The surface this binder covers runs from a nonpolar patch edged with charged residues, across an aromatic loop, to a helix near the target's C-terminus. The target is a UPF0175 family protein from Cyanophyceae, and the binder is a 64-residue minibinder that meets it with two helices.

Target sequence: MSTETITLEVSQDMLAALKMGATDLGERIRLLAAIAFFQEKQLSLGKAAELAGLNRLTFMDLLAQRGIVVFDYDKLAPTTDLAGIAELVDRD

Starting binder: SSPQEEAEKKEFEERFRNPRERLIAIVRKRNAGKSPATIERKIRKALEILEKIKKSTYDILFND

The predicted pose of the binder on its target:
Amino acid sequence: MSTETITLEVSQDMLAALKMGATDLGERIRLLAAIAFFQEKQLSLGKAAELAGLNRLTFMDLLAQRGIVVFDYDKLAPTTDLAGIAELVDRD
Amino acid sequence: SSPQEEAEKKEFEERFRNPRERLIAIVRKRNAGKSPATIERKIRKALEILEKIKKSTYDILFND
């Protein structure tokens, strides 16, 4: 697999303002970019998780924690709504 | 598929094993007092919805 390296220079003042080290900042930037590309439909969930360096299920859980809708089938979130399913079938 | 991807698929399957039992229990509790045939019909319909959600989630997770 071919890879390319992207390098970002960050001042010590910026690291101090963010109250994090360069390694932590790099991980945060990777995560935020992955989320943005997923939301903009530029990357699939799997590719966004790969960019973030995360397991797919971990990335999906993180999106859910941030209130980002992963899919919209029947307006049911994948992690939360067994009661919602039961309610749907009760309406008869 | 990679070893990491196979482990992720295994974890996904584990997440959906427990929700079936829980959904059945919820439907039975909400419909206590109705006929057995009515309860079974509603359980079947609820599980069909859960299966559609599982399939959609799998496709989002693993289709590139």
């Amino acid at each position: 697999m071919s890879t390319e390296t992207i390098t970002l220079e960050v001042s010590q003042d910026m690291l101090a303002a963010l109250k994090m080290g360069a390694t932590d900042l790099g991980e945060r930037i990777r995560l935020l970019a992955a989320i943005a590309f997923f939301q903009e439909k530029q990357l699939s969930l799997g590719k966004a998780a790969e960019l973030a360096g995360l397991n797919r299920l971990t990335f999906m859980d993180l999106l859910a924690q941030r209130g980002i809708v992963v899919f919209d089938y029947d307006k049911l979130a994948p992690t939360t709504d067994l009661a919602g399913i039961a309610e749907l079938v009760d309406r008869d | 598929s990679s070893p990491q991807e196979e482990a992720e698929k295994k974890e996904f399957e584990e997440r959906f094993r427990n929700p079936r039992e829980r959904l059945i229990a919820i439907v039975r509790k909400r419909n206590a007092g109705k006929s057995p045939a009515t309860i079974e019909r509603k359980i079947r319909k609820a599980l069909e919805i859960l299966e559609k959600i599982k399939k959609s989630t799998y496709d989002i997770l693993f289709n590139d």

All structures and binding outcomes here come from computer prediction, not measurement. Each round makes swaps in the working design, the best binder so far. Residues belong to the binder unless marked as the target's.

## Round 1

What follows from Arg22Glu in helix 1 and Ser56Lys in helix 2?

Result: Predicted binding is improved, and both swaps are kept. Position 22 still rests on target Leu82, and 56 on target Phe71. Elsewhere, Glu11 gains a hydrogen bond to target Asn55, and Lys45 settles against target Asp92. Neither swap can be credited alone.

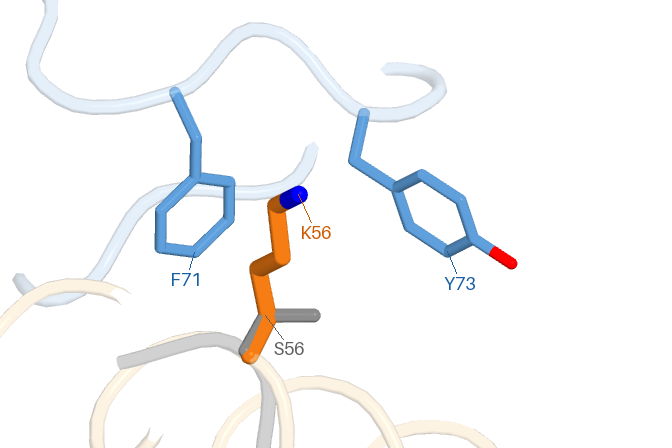
Ser56Lys beside target Phe71 and Tyr73, with the old side chain gray, the new one orange and target residues blue. In every panel, a dashed line is a polar contact in that particular model; the text goes by what most predictions agree on, which may be fewer bonds.

## Round 2

How does the design fare with Leu23Gln in helix 1 and Lys56Phe?

Result: Computed binding goes down, so the pair is dropped. Gln23 keeps leucine's partners, target Leu82 and Ile85, and adds a hydrogen bond to the former's backbone. Phe56 stays on target Phe71, but Ile53 leaves target Leu76. Placing a polar amide among nonpolar side chains may cost more than its bond repays.

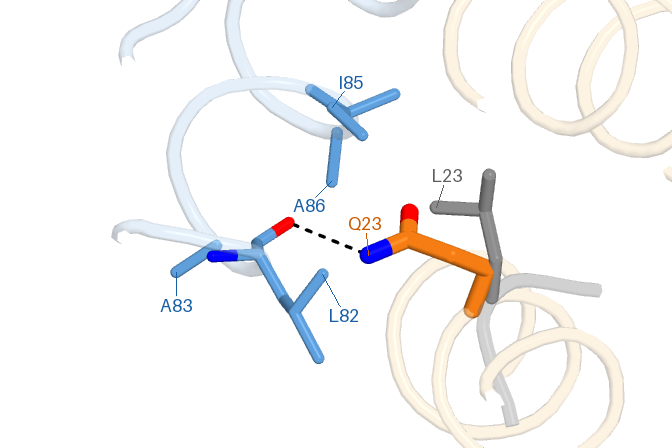
Leu23Gln with target Leu82, Ala83, Ile85 and Ala86.

## Round 3

What does Lys52Glu, a charge reversal in helix 2, do?

Result: Predicted binding is essentially unchanged, and Lys52 stays. The side chain trades target Tyr73 for target Leu76, apparently an even exchange.

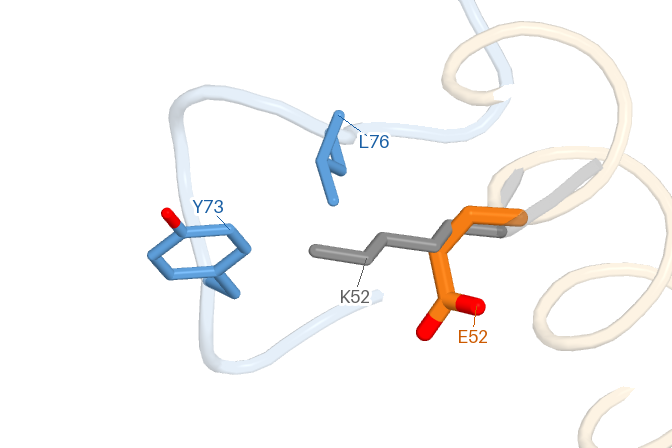
Lys52Glu near target Tyr73 and Leu76.

## Round 4

What is the effect of Pro19Lys in helix 1?

Result: The swap is predicted to be helpful and joins the working design. Lysine lies against target Leu82, as proline did. Phe12 now reaches target Leu57, while Glu11 loses its hydrogen bond to target Asn55. Proline constrains a helical backbone, so removing it may let the helix sit better.

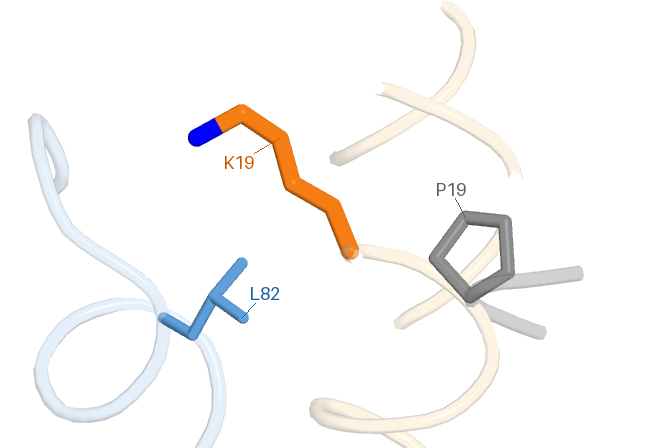
Pro19Lys beside target Leu82.

## Round 5

Does Ile60Val, late in helix 2, matter?

Result: It is predicted to be harmless, though it is not adopted. Valine is one carbon smaller yet still meets target Leu45, Val70 and Phe71, which probably explains the tolerance.

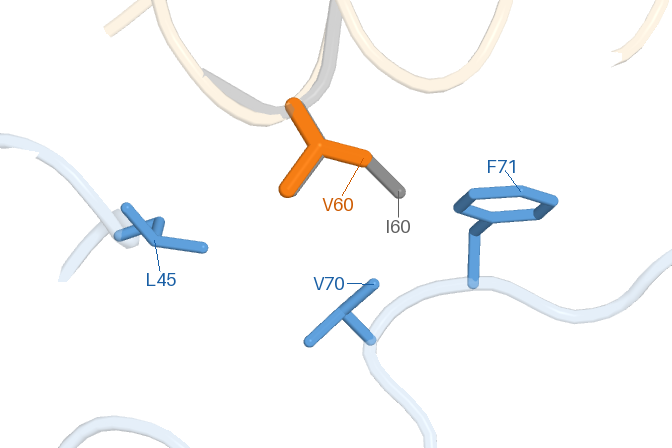
Ile60Val with target Leu45, Val70 and Phe71.

## Round 6

What happens with Lys45Asn and Leu61Tyr, both in helix 2?

Result: This is a poorer predicted binder and is set aside. Asn45 loses the salt bridge to target Asp92 and only grazes target Val89. Tyr61 retains target Leu45, Leu57 and Met60 and the backbone hydrogen bond to target Arg56, but no longer lies against that arginine. Lys42 also loses its salt bridge to target Asp90. Either swap could be responsible.

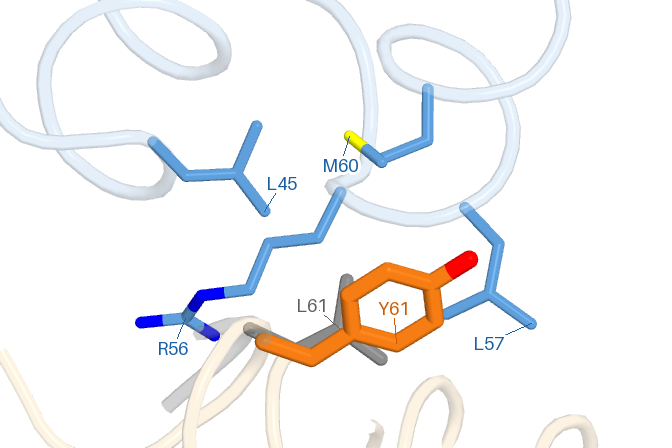
Leu61Tyr among target Leu45, Arg56, Leu57 and Met60.

## Round 7

What comes of Glu8Asp in helix 1, Leu50Tyr and Leu61Asp in helix 2, and Asp64Leu at the tail?

Result: Predicted binding is greatly reduced, and none is kept. The variant cannot be placed reliably, so its contacts are unknown. Previously, Glu8 formed a salt bridge with target Arg56, Asp64 hydrogen-bonded to target Ser44, and Leu61 sat in the nonpolar patch. A charge in that patch is one plausible cause.

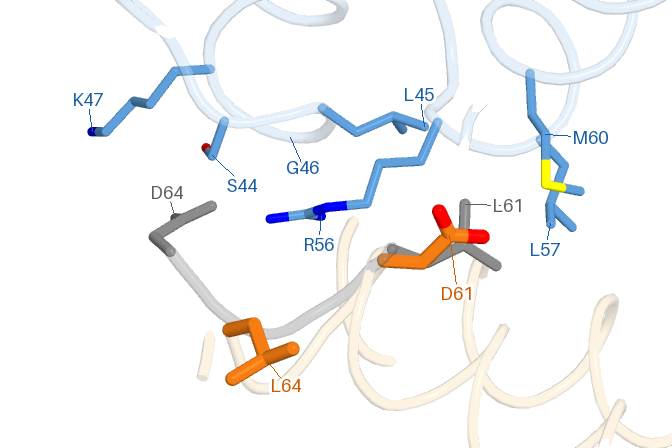
Leu61Asp and Asp64Leu, overlaid on the earlier design's pose, near target Ser44, Leu45, Arg56 and Met60.

## Round 8

How do Ile26Trp in helix 1 and Lys42Ser, Ile49Met and Ile60Phe in helix 2 perform?

Result: Together they are predicted to be harmful, and the working design stands. Trp26 adds target Ala86, but Ser42 gives up the salt bridge to target Asp90 and Met49 leaves target Ile85. Phe60 shifts from target Val70 and Phe71 toward target Phe38, Met60 and Val69. The new contacts apparently fail to offset the lost ones.

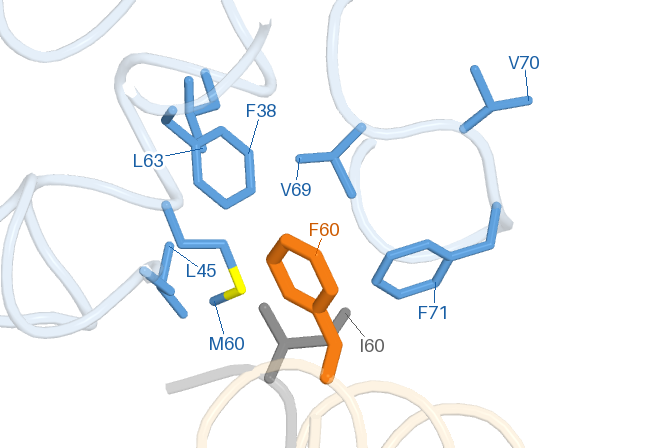
Ile60Phe amid target Phe38, Leu45, Met60, Val69, Val70 and Phe71.

## Round 9

What about Arg15Tyr in helix 1 with Thr57Leu in helix 2?

Result: Computed binding goes down, and both are discarded. Arg15 lay against target Leu57 and paired with target Asp61, whereas tyrosine hydrogen-bonds to the backbone of target Thr79. The binder's new Leu57 only brushes target Met60 and Phe71. The lost salt bridge is a likely cost.

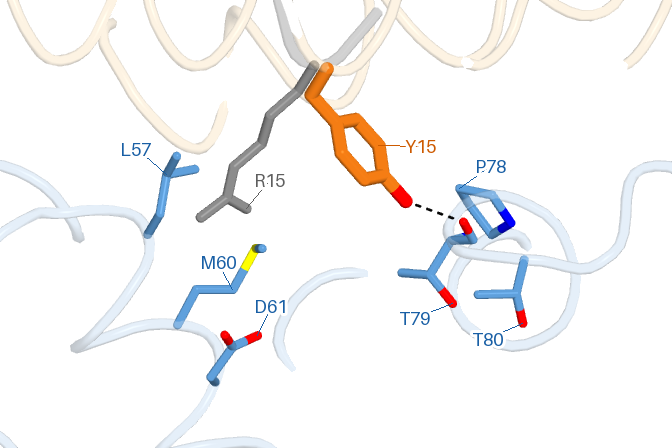
Arg15Tyr with target Leu57, Asp61 and Thr79.

## Round 10

Where does pairing Lys42Ser with Leu61Phe lead?

Result: The variant is a far poorer predicted binder and is dropped. The salt bridge from position 42 to target Asp90 disappears again. Phe61, like tyrosine, keeps its backbone bond to target Arg56 but loses the packing there, and Thr57 parts from target Met60. A ring may fit awkwardly at 61, though its share of the loss is unknown.

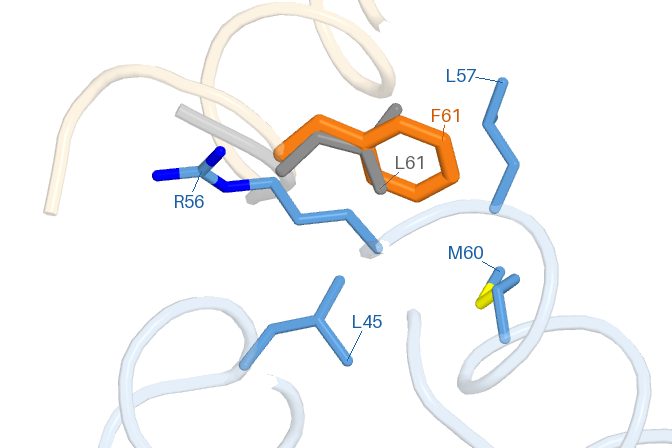
Leu61Phe with target Leu45, Arg56, Leu57 and Met60.

## Round 11

What does Thr57Leu do alone?

Result: Predicted binding is about unchanged, and threonine stays. Either side chain contacts target Met60, although with leucine Ile53 slips off target Ile85. This points to Arg15Tyr as the likelier source of the loss in round 9.

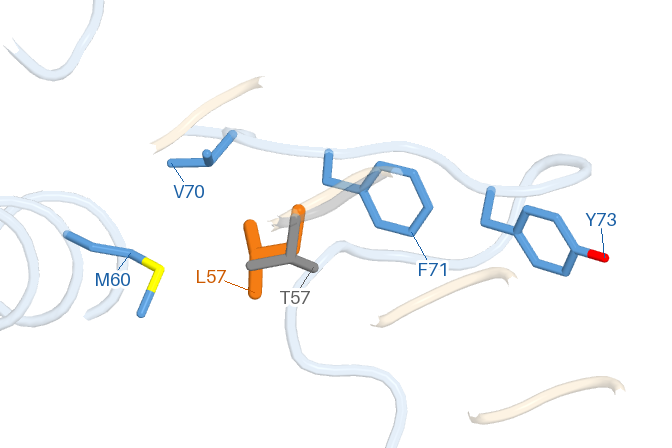
Thr57Leu near target Met60, Val70, Phe71 and Tyr73.

## Round 12

How does the binder respond to Thr57Gln with Leu61His?

Result: Computed binding goes down sharply, so neither is retained. Gln57 moves from target Met60 to target Leu76, and His61 stops packing against target Leu45 and Arg56. Glu11 and Arg15 both come away from target Leu57. Two polar replacements plausibly suit this greasy surface poorly.

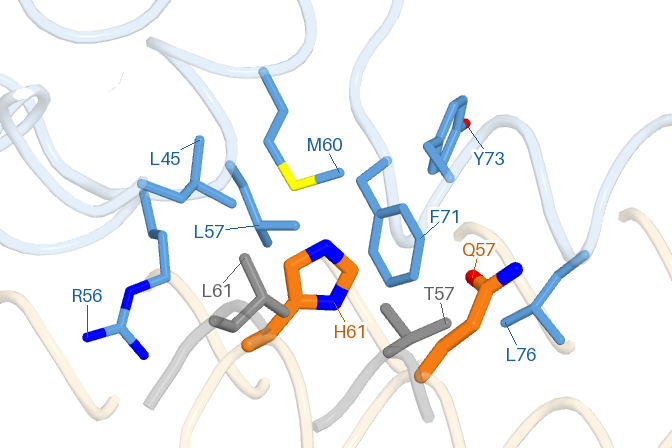
Leu61His and Thr57Gln with target Leu45, Arg56, Leu57, Met60 and Leu76.

## Round 13

What is the combined effect of Lys56Ala, Asp59Leu, Ile60Leu and Leu61Ala in helix 2?

Result: Computed binding holds roughly level, and the working design remains. Ala61 keeps only the backbone hydrogen bond to target Arg56. Leu60 adds target Phe38, Ala56 meets target Phe71, and position 59 has no stable partner. These gains may compensate for the packing lost at 61.

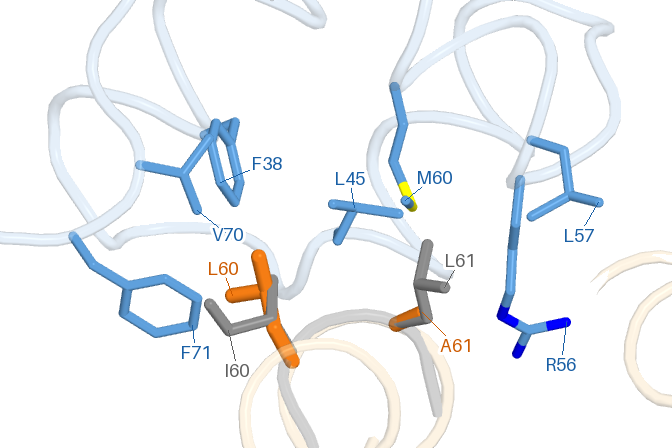
Leu61Ala and Ile60Leu with target Phe38, Leu45, Arg56, Met60 and Phe71.

## Round 14

What do Glu22Val and Val27Ile in helix 1 do alongside Lys56Leu and Phe62Tyr in helix 2?

Result: Predicted binding is reduced, and the set is dropped. Positions 22, 27 and 62 keep target Leu82, Ala86 and Arg56, respectively. Leu56 rests on target Phe71, where lysine had been skimming target Asp72. The contacts do not explain the decline.

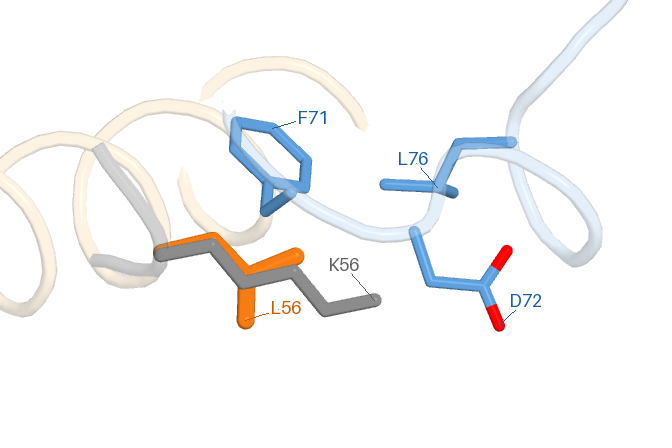
Lys56Leu near target Phe71, Asp72 and Leu76.

## Round 15

Does Lys45Ala make a difference?

Result: The swap is predicted to be harmless but is not carried forward. Alanine maintains contact with target Val89 without the salt bridge to target Asp92. That bridge seems dispensable, which casts more suspicion on Leu61Tyr in round 6.

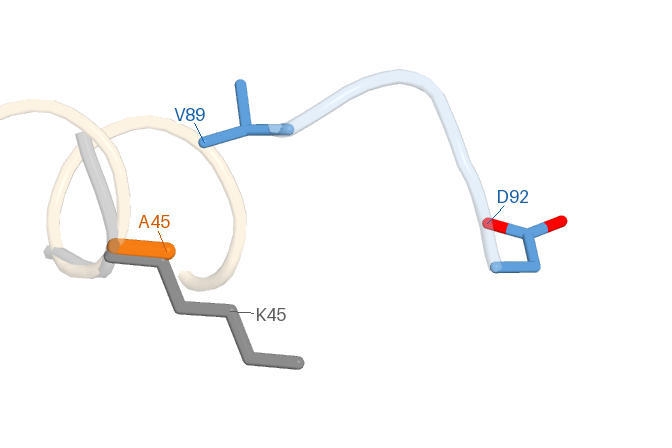
Lys45Ala beside target Val89 and Asp92.

## Round 16

How do Phe12Leu and Glu22Arg in helix 1 combine with Glu48Arg and Thr57Tyr in helix 2?

Result: Predicted binding is much the same, and none is adopted. Leu12 stays on target Leu57 and Arg22 on target Leu82, while position 48 makes no lasting contact. Tyr57 keeps target Met60 and adds target Phe71. Position 22 appears to accept either charge.

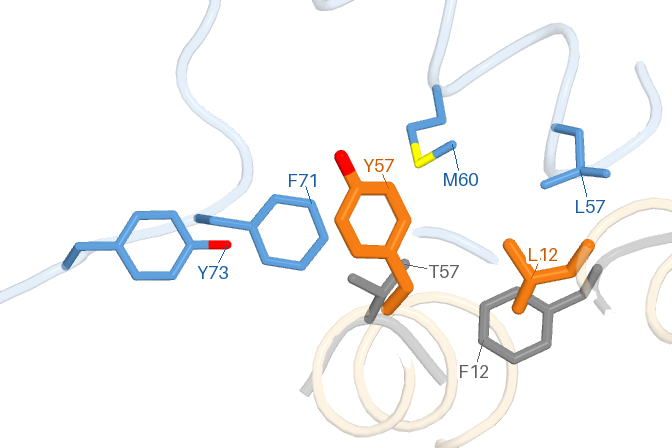
Thr57Tyr and Phe12Leu with target Leu57, Met60, Phe71 and Tyr73.

## Round 17

What happens when Phe16Gln in helix 1 accompanies Lys52Glu, Thr57Leu and Tyr58Phe in helix 2?

Result: This is a better predicted binder and becomes the working design. Position 52, previously without a stable partner, hydrogen-bonds to target Tyr73. Ile49 also reaches that tyrosine, and Ile53 meets target Phe71. Leu57 lightly touches target Met60 and Val70, while 16 and 58 make no consistent contact. A closer fit to the aromatic loop may explain the gain, but neither Lys52Glu nor Thr57Leu helped alone earlier, so credit belongs to the combination.

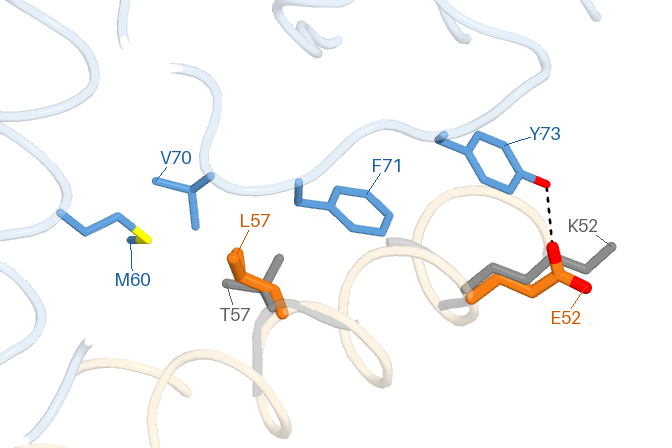
Thr57Leu and Lys52Glu with target Met60, Val70, Phe71 and Tyr73.

## Round 18

What does Leu61Ser do by itself?

Result: Computed binding goes down, and leucine stays. Serine preserves the backbone hydrogen bond to target Arg56 but loses the packing against target Leu45, Arg56, Leu57 and Met60. That packing probably matters, since alanine was tolerated in a variant whose neighboring swaps added contacts.

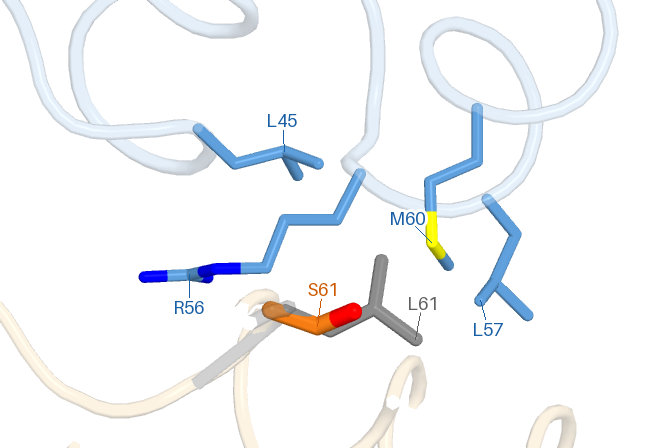
Leu61Ser among target Leu45, Arg56, Leu57 and Met60.

## Round 19

How does Phe62Tyr fare alone?

Result: It is predicted to be harmful and is not kept. Both rings lie against target Arg56, but Glu8 now loses its packing there, while Asp64 gains packing on target Ser44. The added hydroxyl may disturb the arginine's surroundings, and could have contributed in round 14.

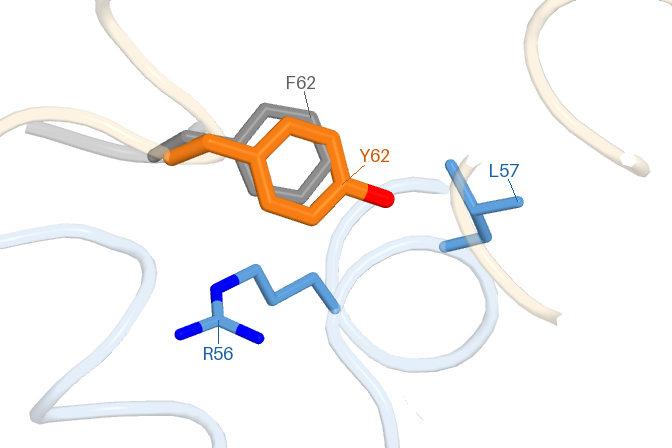
Phe62Tyr beside target Arg56 and Leu57.

## What the target wants

The best design comes from round 17 and is a far better predicted binder than the start. It carries Phe16Gln, Pro19Lys, Arg22Glu, Lys52Glu, Ser56Lys, Thr57Leu and Tyr58Phe.

Final binder: SSPQEEAEKKEFEERQRNKREELIAIVRKRNAGKSPATIERKIRKALEILEEIKKKLFDILFND

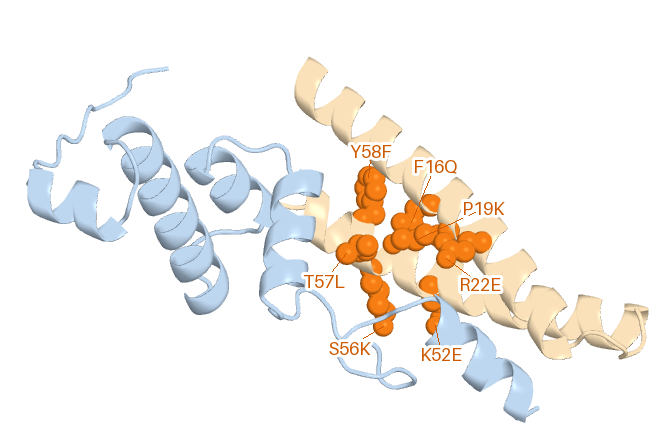
The final complex, with the target pale blue, the binder pale orange and side chains that differ from the start as orange spheres.

At the nonpolar patch, the predictions favor leucine at 61 and an aliphatic side chain at 60. Around its rim they favor Phe62 and Glu8 against target Arg56, and Arg15 opposite target Asp61. The target's aromatic loop appears well served by Ile49, Ile53 and a hydrogen-bonding Glu52. Along its C-terminal helix, the favored design has nonpolar residues at 23, 26 and 27, Arg30 paired with target Asp90, and lysine rather than proline at 19.

Positions 22, 45 and 57 allow some variety. The predictions argue against serine at 61 and tyrosine at 62. With less certainty, because these swaps came in groups, they also disfavor aromatic or acidic residues at 61, glutamine at 23, tyrosine at 15 and serine at 42.